Q: The target is the heterocyst differentiation ATP-binding protein HepA from Rhodobacterales: MTEPDLRARLTLLPQRTALVAGSIRKNLALSRDDLDDTEAWAALQAAALDGVIRAKGGLDAPLGEAGAGLSGGEARRLALARALLRRPRVLLLDEPTEGLDPVTAARALHGIRAYLPDAAILTTSHRSAELGWADRVILLT

The starting binder is a nanobody, numbered sequentially along its chain: EVQLVESGGGVVQPGGSLRLSCVASRIEDGSGFFAWYRQTPGNQRDWLATILIENFTRYADSVKGRFTVSRDNAKNTVYLQMNSLRPEDTALYYCRDFYTDYWGQGTLVTVSS

Predicted structure:
Amino acid sequence: MTEPDLRARLTLLPQRTALVAGSIRKNLALSRDDLDDTEAWAALQAAALDGVIRAKGGLDAPLGEAGAGLSGGEARRLALARALLRRPRVLLLDEPTEGLDPVTAARALHGIRAYLPDAAILTTSHRSAELGWADRVILLT
Amino acid sequence: EVQLVESGGGVVQPGGSLRLSCVASRIEDGSGFFAWYRQTPGNQRDWLATILIENFTRYADSVKGRFTVSRDNAKNTVYLQMNSLRPEDTALYYCRDFYTDYWGQGTLVTVSS
């Protein structure tokens, strides 16, 4: 595998979301040129956000600047879904379940692994759900 | 009451086929996602296949092209169709419901001549 292939397979989910005004579909489509609705919904389900997006009117539901119209946790899960749609071999997550209730957090963590079963996942965390989900934990002091 | 019951395991010759079933007490149209795993003695469970909303599917490289996951929501059932079976496919096969985080007890598949 060449260096360009590795770079194409690496995705970072930072703490701050980078959502754009428009629609849910517009934001998800930033991940790939050929996004179809089936995979869009699957990525939303993996991020534990499909129910929220259906309730807001689906993929064409409007979204304001910086994710206005979603809670902070919902905006991060939309960004997570977009990251999953890139189908990375390496996914870097910065506190991916911050602000989520335990049930939603567990669903999102399981959804990440279900959507990207062969990806290497590195996450920063101080939450027990994320630590129990990880294969290895490295403590930084 | 939520239960996952796997069935369809058995003894089959190399090159044969089996269809495993996983019955859940309740499956909503497109609301849950499920996966199949397998475990050999002394090893961890290996992921095989996942089915998500809209019947979107993902497969482990080791089974891609040979195994197919599907669902029938009317029967509350998830299937794993296994074709071109090999001796290394011998394992205890599990169904997992990601929303409830339940596992079944497993169904044994033995591939031997």

A: All structures and changes in binding discussed here are predictions, not measurements.

Q: The first step is R96K, at a CDR3 arginine of the binder that has no stable contact with HepA. Does it improve complementarity at the interface?

A: No, predicted binding is essentially unchanged. Lysine also stays out of contact, which probably explains why exchanging one positive side chain for another matters so little. The starting design remains the parent sequence.

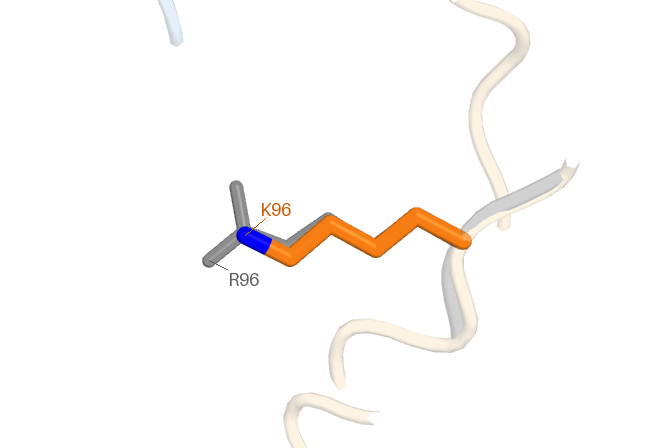
R96K, with the old binder laid onto the new pose, the old side chain gray and the new one orange; target residues, blue in close-ups, are too distant to appear here. Each close-up shows one of several predicted models, with close polar atoms joined by dashes; some don't hold up in repeat predictions, and the text doesn't count them.

Q: Binder F33 rests against target Q45 and G111, L52 against target A42, and Y99 against target R107. What is your verdict on F33V/L52E/Y99V: a help, a hindrance, or neither?

A: A major hindrance to predicted binding, so it is dropped. The variant cannot be placed reliably on HepA, leaving its contacts unknown. Removing two aromatic rings while putting a charge beside a nonpolar alanine could all contribute.

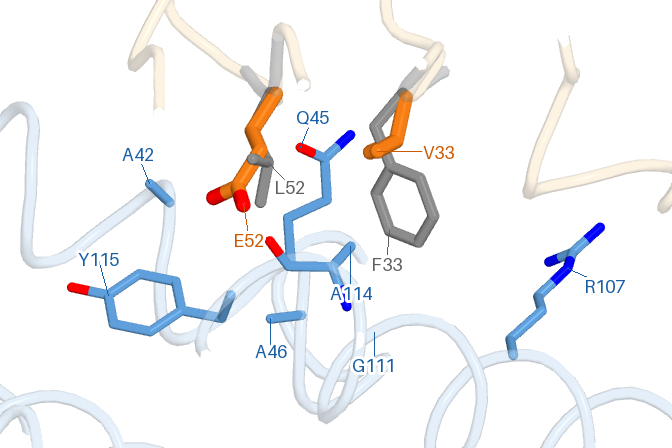
L52E and F33V, laid onto the earlier design's pose, near target A42, Q45, G111 and Y115.

Q: L52P alone changes that CDR2 leucine touching target A42. How would you characterise the outcome?

A: Impaired binding in the prediction, so leucine stays. Proline still meets A42, but binder F33 loses touch with target G111. Proline restricts the backbone and lacks an amide hydrogen, so it may disturb how the neighbouring loops sit.

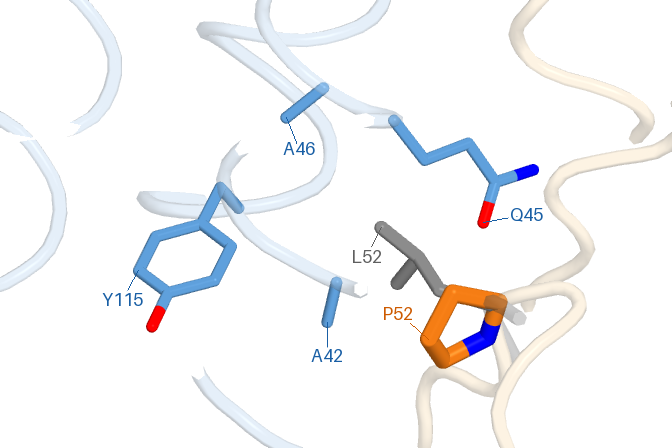
L52P beside target A42, Q45, A46 and Y115.

Q: Also in CDR2, F56 lies against target T38, E39, A42 and Y115. Does F56E weaken or strengthen the association?

A: It greatly weakens the modelled association and is discarded. No dependable bound arrangement emerges. A likely reason is that glutamate gives up the ring's broad packing surface while bringing a negative charge close to target E39.

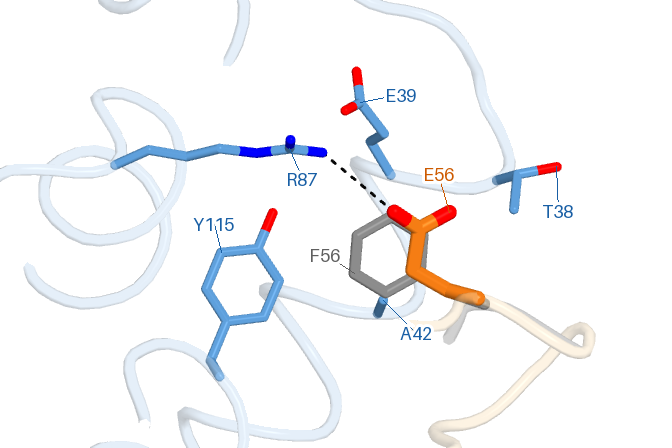
F56E with target T38, E39, A42, R87 and Y115.

Q: F33I replaces the CDR1 phenylalanine that contacts target Q45 and G111. Does binding survive intact?

A: Yes, and it is predicted to improve greatly, so F33I enters the parent sequence. Isoleucine keeps the Q45 contact and loses G111, which does not by itself explain the gain. Perhaps a smaller, still hydrophobic side chain lets the binder settle more comfortably against the target's helices.

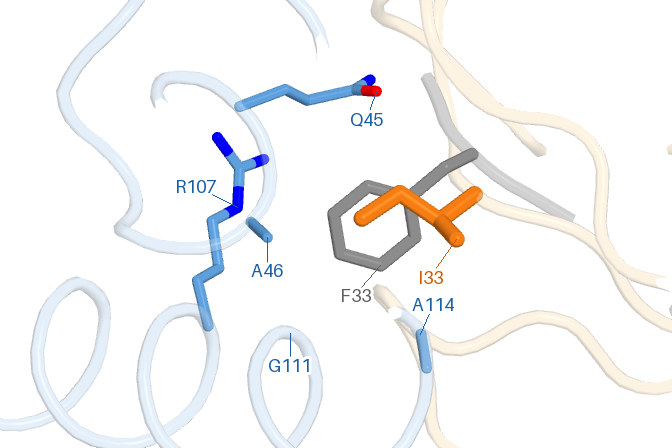
F33I among target Q45, A46, R107, G111 and A114.

Q: Binder G32 grazes target Q45. I53 touches target W41 and Q45, and its backbone hydrogen-bonds to Q45. E54 meets target T38 and W41 and forms a salt bridge with target R54. How should G32H/I53A/E54S rank against the new parent sequence?

A: Below it in predicted binding, so it is set aside. H32 only brushes Q45, and A53 keeps the backbone bond but loses the packing. S54 touches T38 and hydrogen-bonds to its backbone, without the salt bridge. Reduced packing around W41 and the lost charge pair are plausible costs, though their effects cannot be separated.

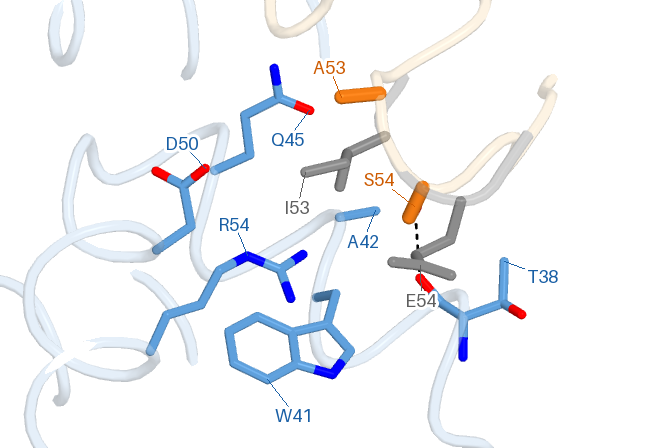
E54S and I53A near target T38, W41, Q45 and R54.

Q: In CDR3, F98 lies against target H110, R113 and A114, and D101 against target H110. E54S/F98M/D101N changes both, along with the salt-bridging glutamate. Does it improve complementarity?

A: No, computed binding worsens, and the parent sequence stands. S54 only skims target T38 and W41, M98 contacts just A114, and N101 stays on H110. Binder Y99 shifts its hydrogen bond with target Q45 to that residue's backbone. The reduced coverage at position 98 may matter, but no substitution is isolated here.

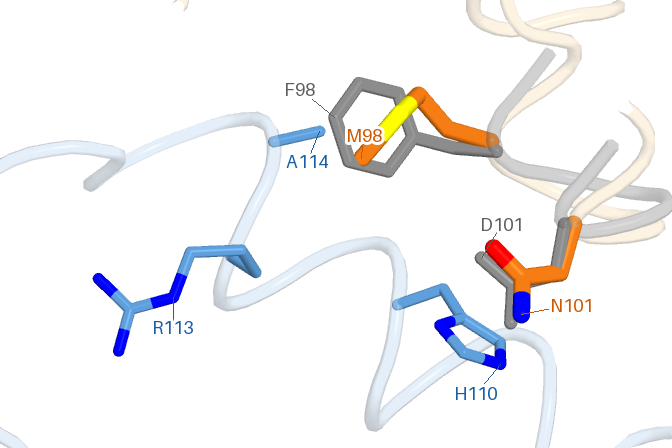
F98M and D101N beside target H110, R113 and A114.

Q: E28, in the binder's CDR1, makes no lasting contact with HepA. Is E28D a help, a hindrance, or neither?

A: Neither, really, according to the prediction, and it is not kept. Aspartate retains the charge and likewise makes no lasting contact, so the target presumably sees little difference.

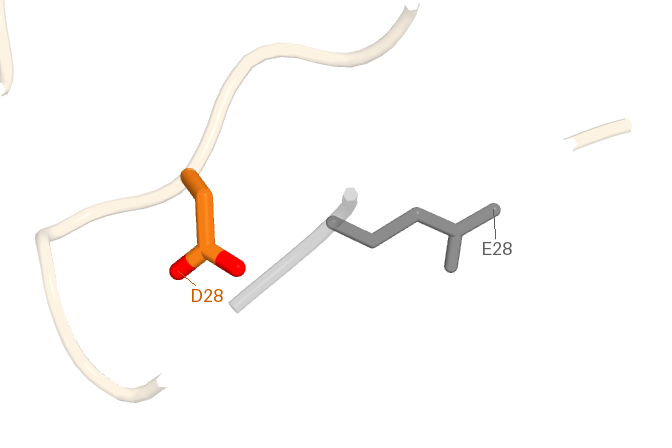
E28D, with the old binder laid onto the new pose and no target residue near enough to draw.

Q: T100 in CDR3 also has no regular partner on the target. Characterise the outcome of T100L.

A: Essentially unchanged binding in the model, so the parent sequence stays as it is. Leucine finds no partner either, and its extra hydrophobic surface apparently goes unused.

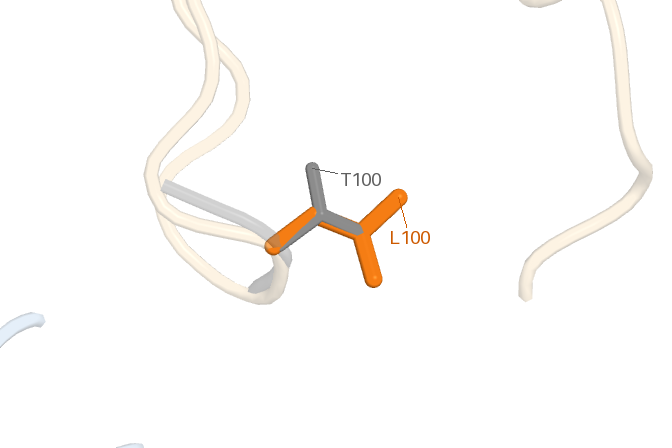
T100L, with no target residue within drawing distance.

Q: The backbone of binder S31 hydrogen-bonds to target Q45, T50 touches target A114, and F56 covers target T38, E39, A42 and Y115. Does S31H/T50Q/F56W weaken or strengthen the association?

A: It sharply weakens the predicted association and is rejected. The contacts do not explain this: all those interactions persist, and Q50 adds a hydrogen bond to the backbone of A114. Each new side chain is larger, so crowding is one possibility.

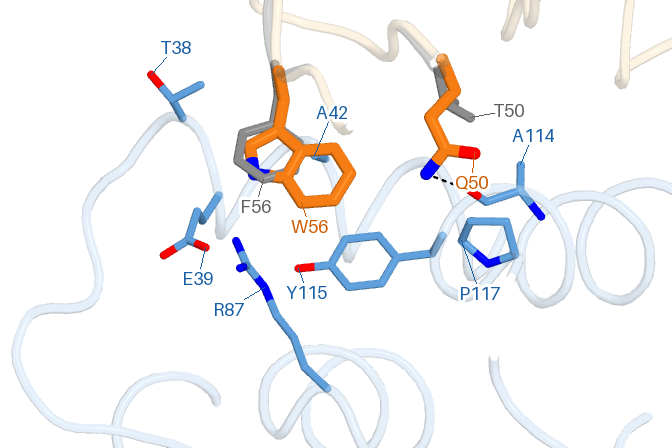
F56W and T50Q near target T38, E39, A42, A114 and Y115.

Q: F56H puts a different ring on that same patch of target T38, E39, A42 and Y115. Does binding survive intact?

A: No, it is expected to weaken, so phenylalanine stays. Histidine keeps E39 and A42 but loses T38 and Y115, while binder R58 comes against target R87, another positive residue. The smaller, more polar ring probably covers this patch less well.

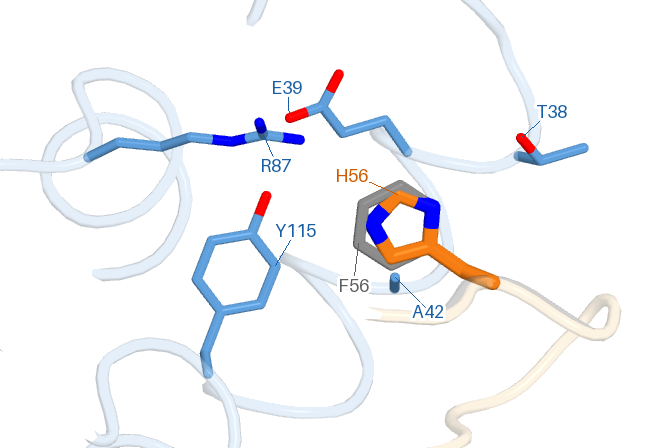
F56H with target T38, E39, A42, R87 and Y115.

Q: F98N replaces the CDR3 ring that spans target H110, R113 and A114. Where does it rank against the parent sequence?

A: Below it for computed binding, and it is not carried forward. Asparagine touches only H110. Binder T50 gains a hydrogen bond to the backbone of A114, but binder Y99 loses its bond to target Q45. A short polar side chain seems a poor substitute for a broad ring along this helix, consistent with the earlier methionine variant.

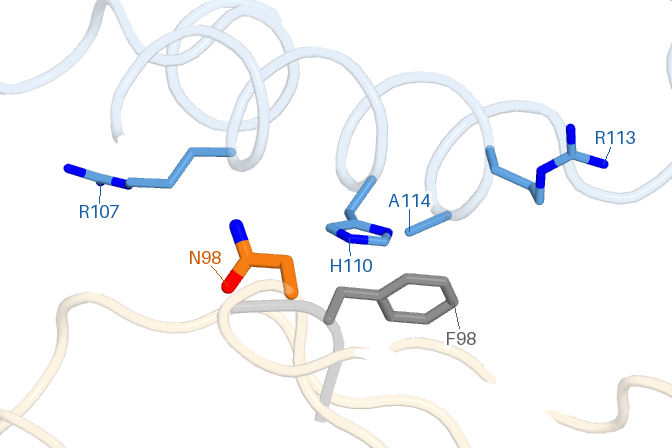
F98N beside target R107, H110, R113 and A114.

Q: I33L/F56Y/F98S changes the binder's isoleucine on target Q45, its ring on target T38, E39, A42 and Y115, and its ring on target H110, R113 and A114. Does complementarity improve?

A: No, predicted binding is much worse, but T50V comes before that step, so its details can wait.

Q: T50V replaces the CDR2 threonine resting on target A114. Does it improve complementarity?

A: No, predicted binding is about the same, and threonine is retained. Valine makes only glancing contact with A114. The two side chains are similar in size and branching, which suggests that the hydroxyl contributes little.

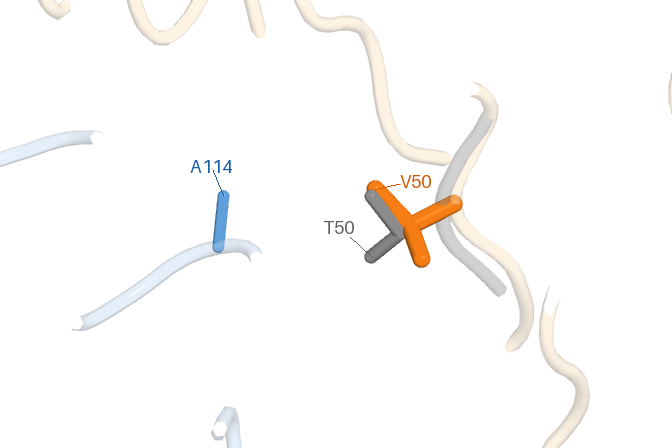
T50V next to target A114.

Q: And your full verdict on I33L/F56Y/F98S?

A: A large hindrance in the prediction, so the parent sequence holds. L33 touches target Q45 and A114. Y56 keeps the ring's contacts and adds hydrogen bonds to target E39 and R87, while S98 scarcely reaches H110 and A114. Binder Y99 again moves its hydrogen bond to the backbone of Q45. Losing the ring at 98 is a plausible cost, given F98N, though the other substitutions may contribute.

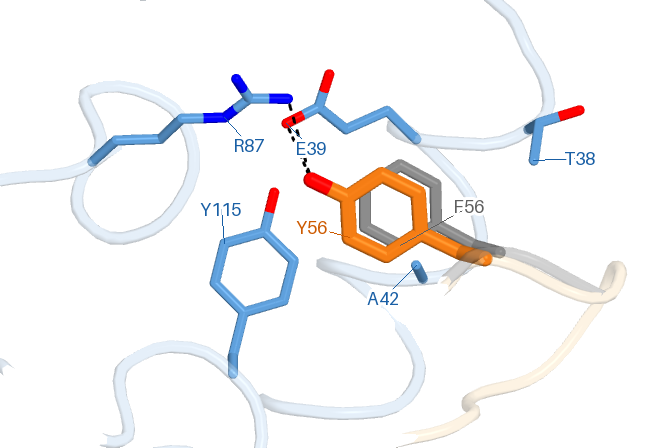
F56Y among target T38, E39, A42, R87 and Y115.

Q: Binder G32 lightly touches target Q45, L52 sits on target A42, and T100 has no steady partner. How would you characterise G32H/L52F/T100L?

A: Improved binding in the model, and all three join the parent sequence. F52 reaches target A114 and Y115 as well as A42, while H32 still only grazes Q45 and L100 stays out of contact. Binder I33 gains packing against A114, and binder Y99 against Q45. A ring bridging two target helices is the likeliest explanation, but L52F is not assessed alone.

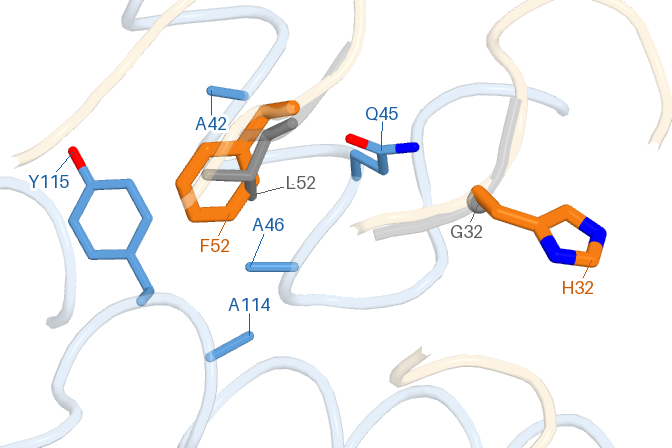
L52F and G32H near target A42, Q45, A114 and Y115.

Q: Binder S31 bonds through its backbone to target Q45, E54 touches target T38 and W41 and pairs with target R54, and D101 meets target H110. Does S31G/E54S/D101N weaken or strengthen the association?

A: It is predicted to do neither, and is not adopted. G31 only brushes Q45, S54 touches T38 and bonds to its backbone, and N101 keeps H110. Binder F52 loses target A114, and binder I53 loses W41. The salt bridge and the backbone bond at 31 appear dispensable in this setting, although compensating effects are possible.

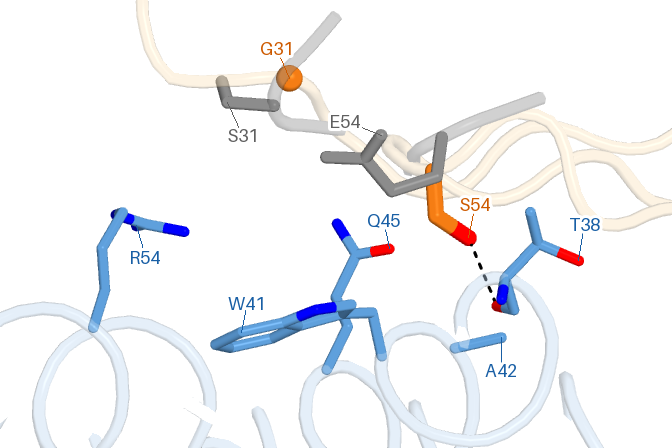
E54S and S31G with target T38, W41, Q45 and R54.

Q: Which design is best overall?

A: The one carrying G32H/F33I/L52F/T100L, with a confidently modelled interface and far better predicted binding than the start: EVQLVESGGGVVQPGGSLRLSCVASRIEDGSHIFAWYRQTPGNQRDWLATIFIENFTRYADSVKGRFTVSRDNAKNTVYLQMNSLRPEDTALYYCRDFYLDYWGQGTLVTVSS

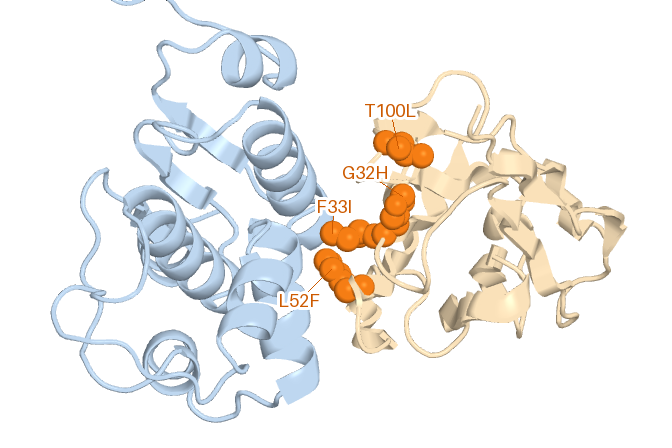
The final complex, with HepA pale blue, the binder pale orange and the side chains that differ from the start as orange spheres.

Q: What does this target want from a binder?

A: The predictions favor well-fitted hydrophobic side chains against the helical surface around target A42, Q45, A114 and Y115. On the binder, that means isoleucine at 33, the clearest single gain, and phenylalanine at 56, at 98 and probably at 52. Around them, binder I53 packs against target W41, binder W47 rests on target P117, and binder Y99 and the backbones of S31 and I53 hydrogen-bond to target Q45.

They argue against proline at 52, glutamate or histidine at 56, and a small polar residue at 98. Extra hydrogen bonds are no guarantee of better predicted binding, and the substitutions tried at 28, 96 and 100, which lack steady target contacts, make little difference on their own.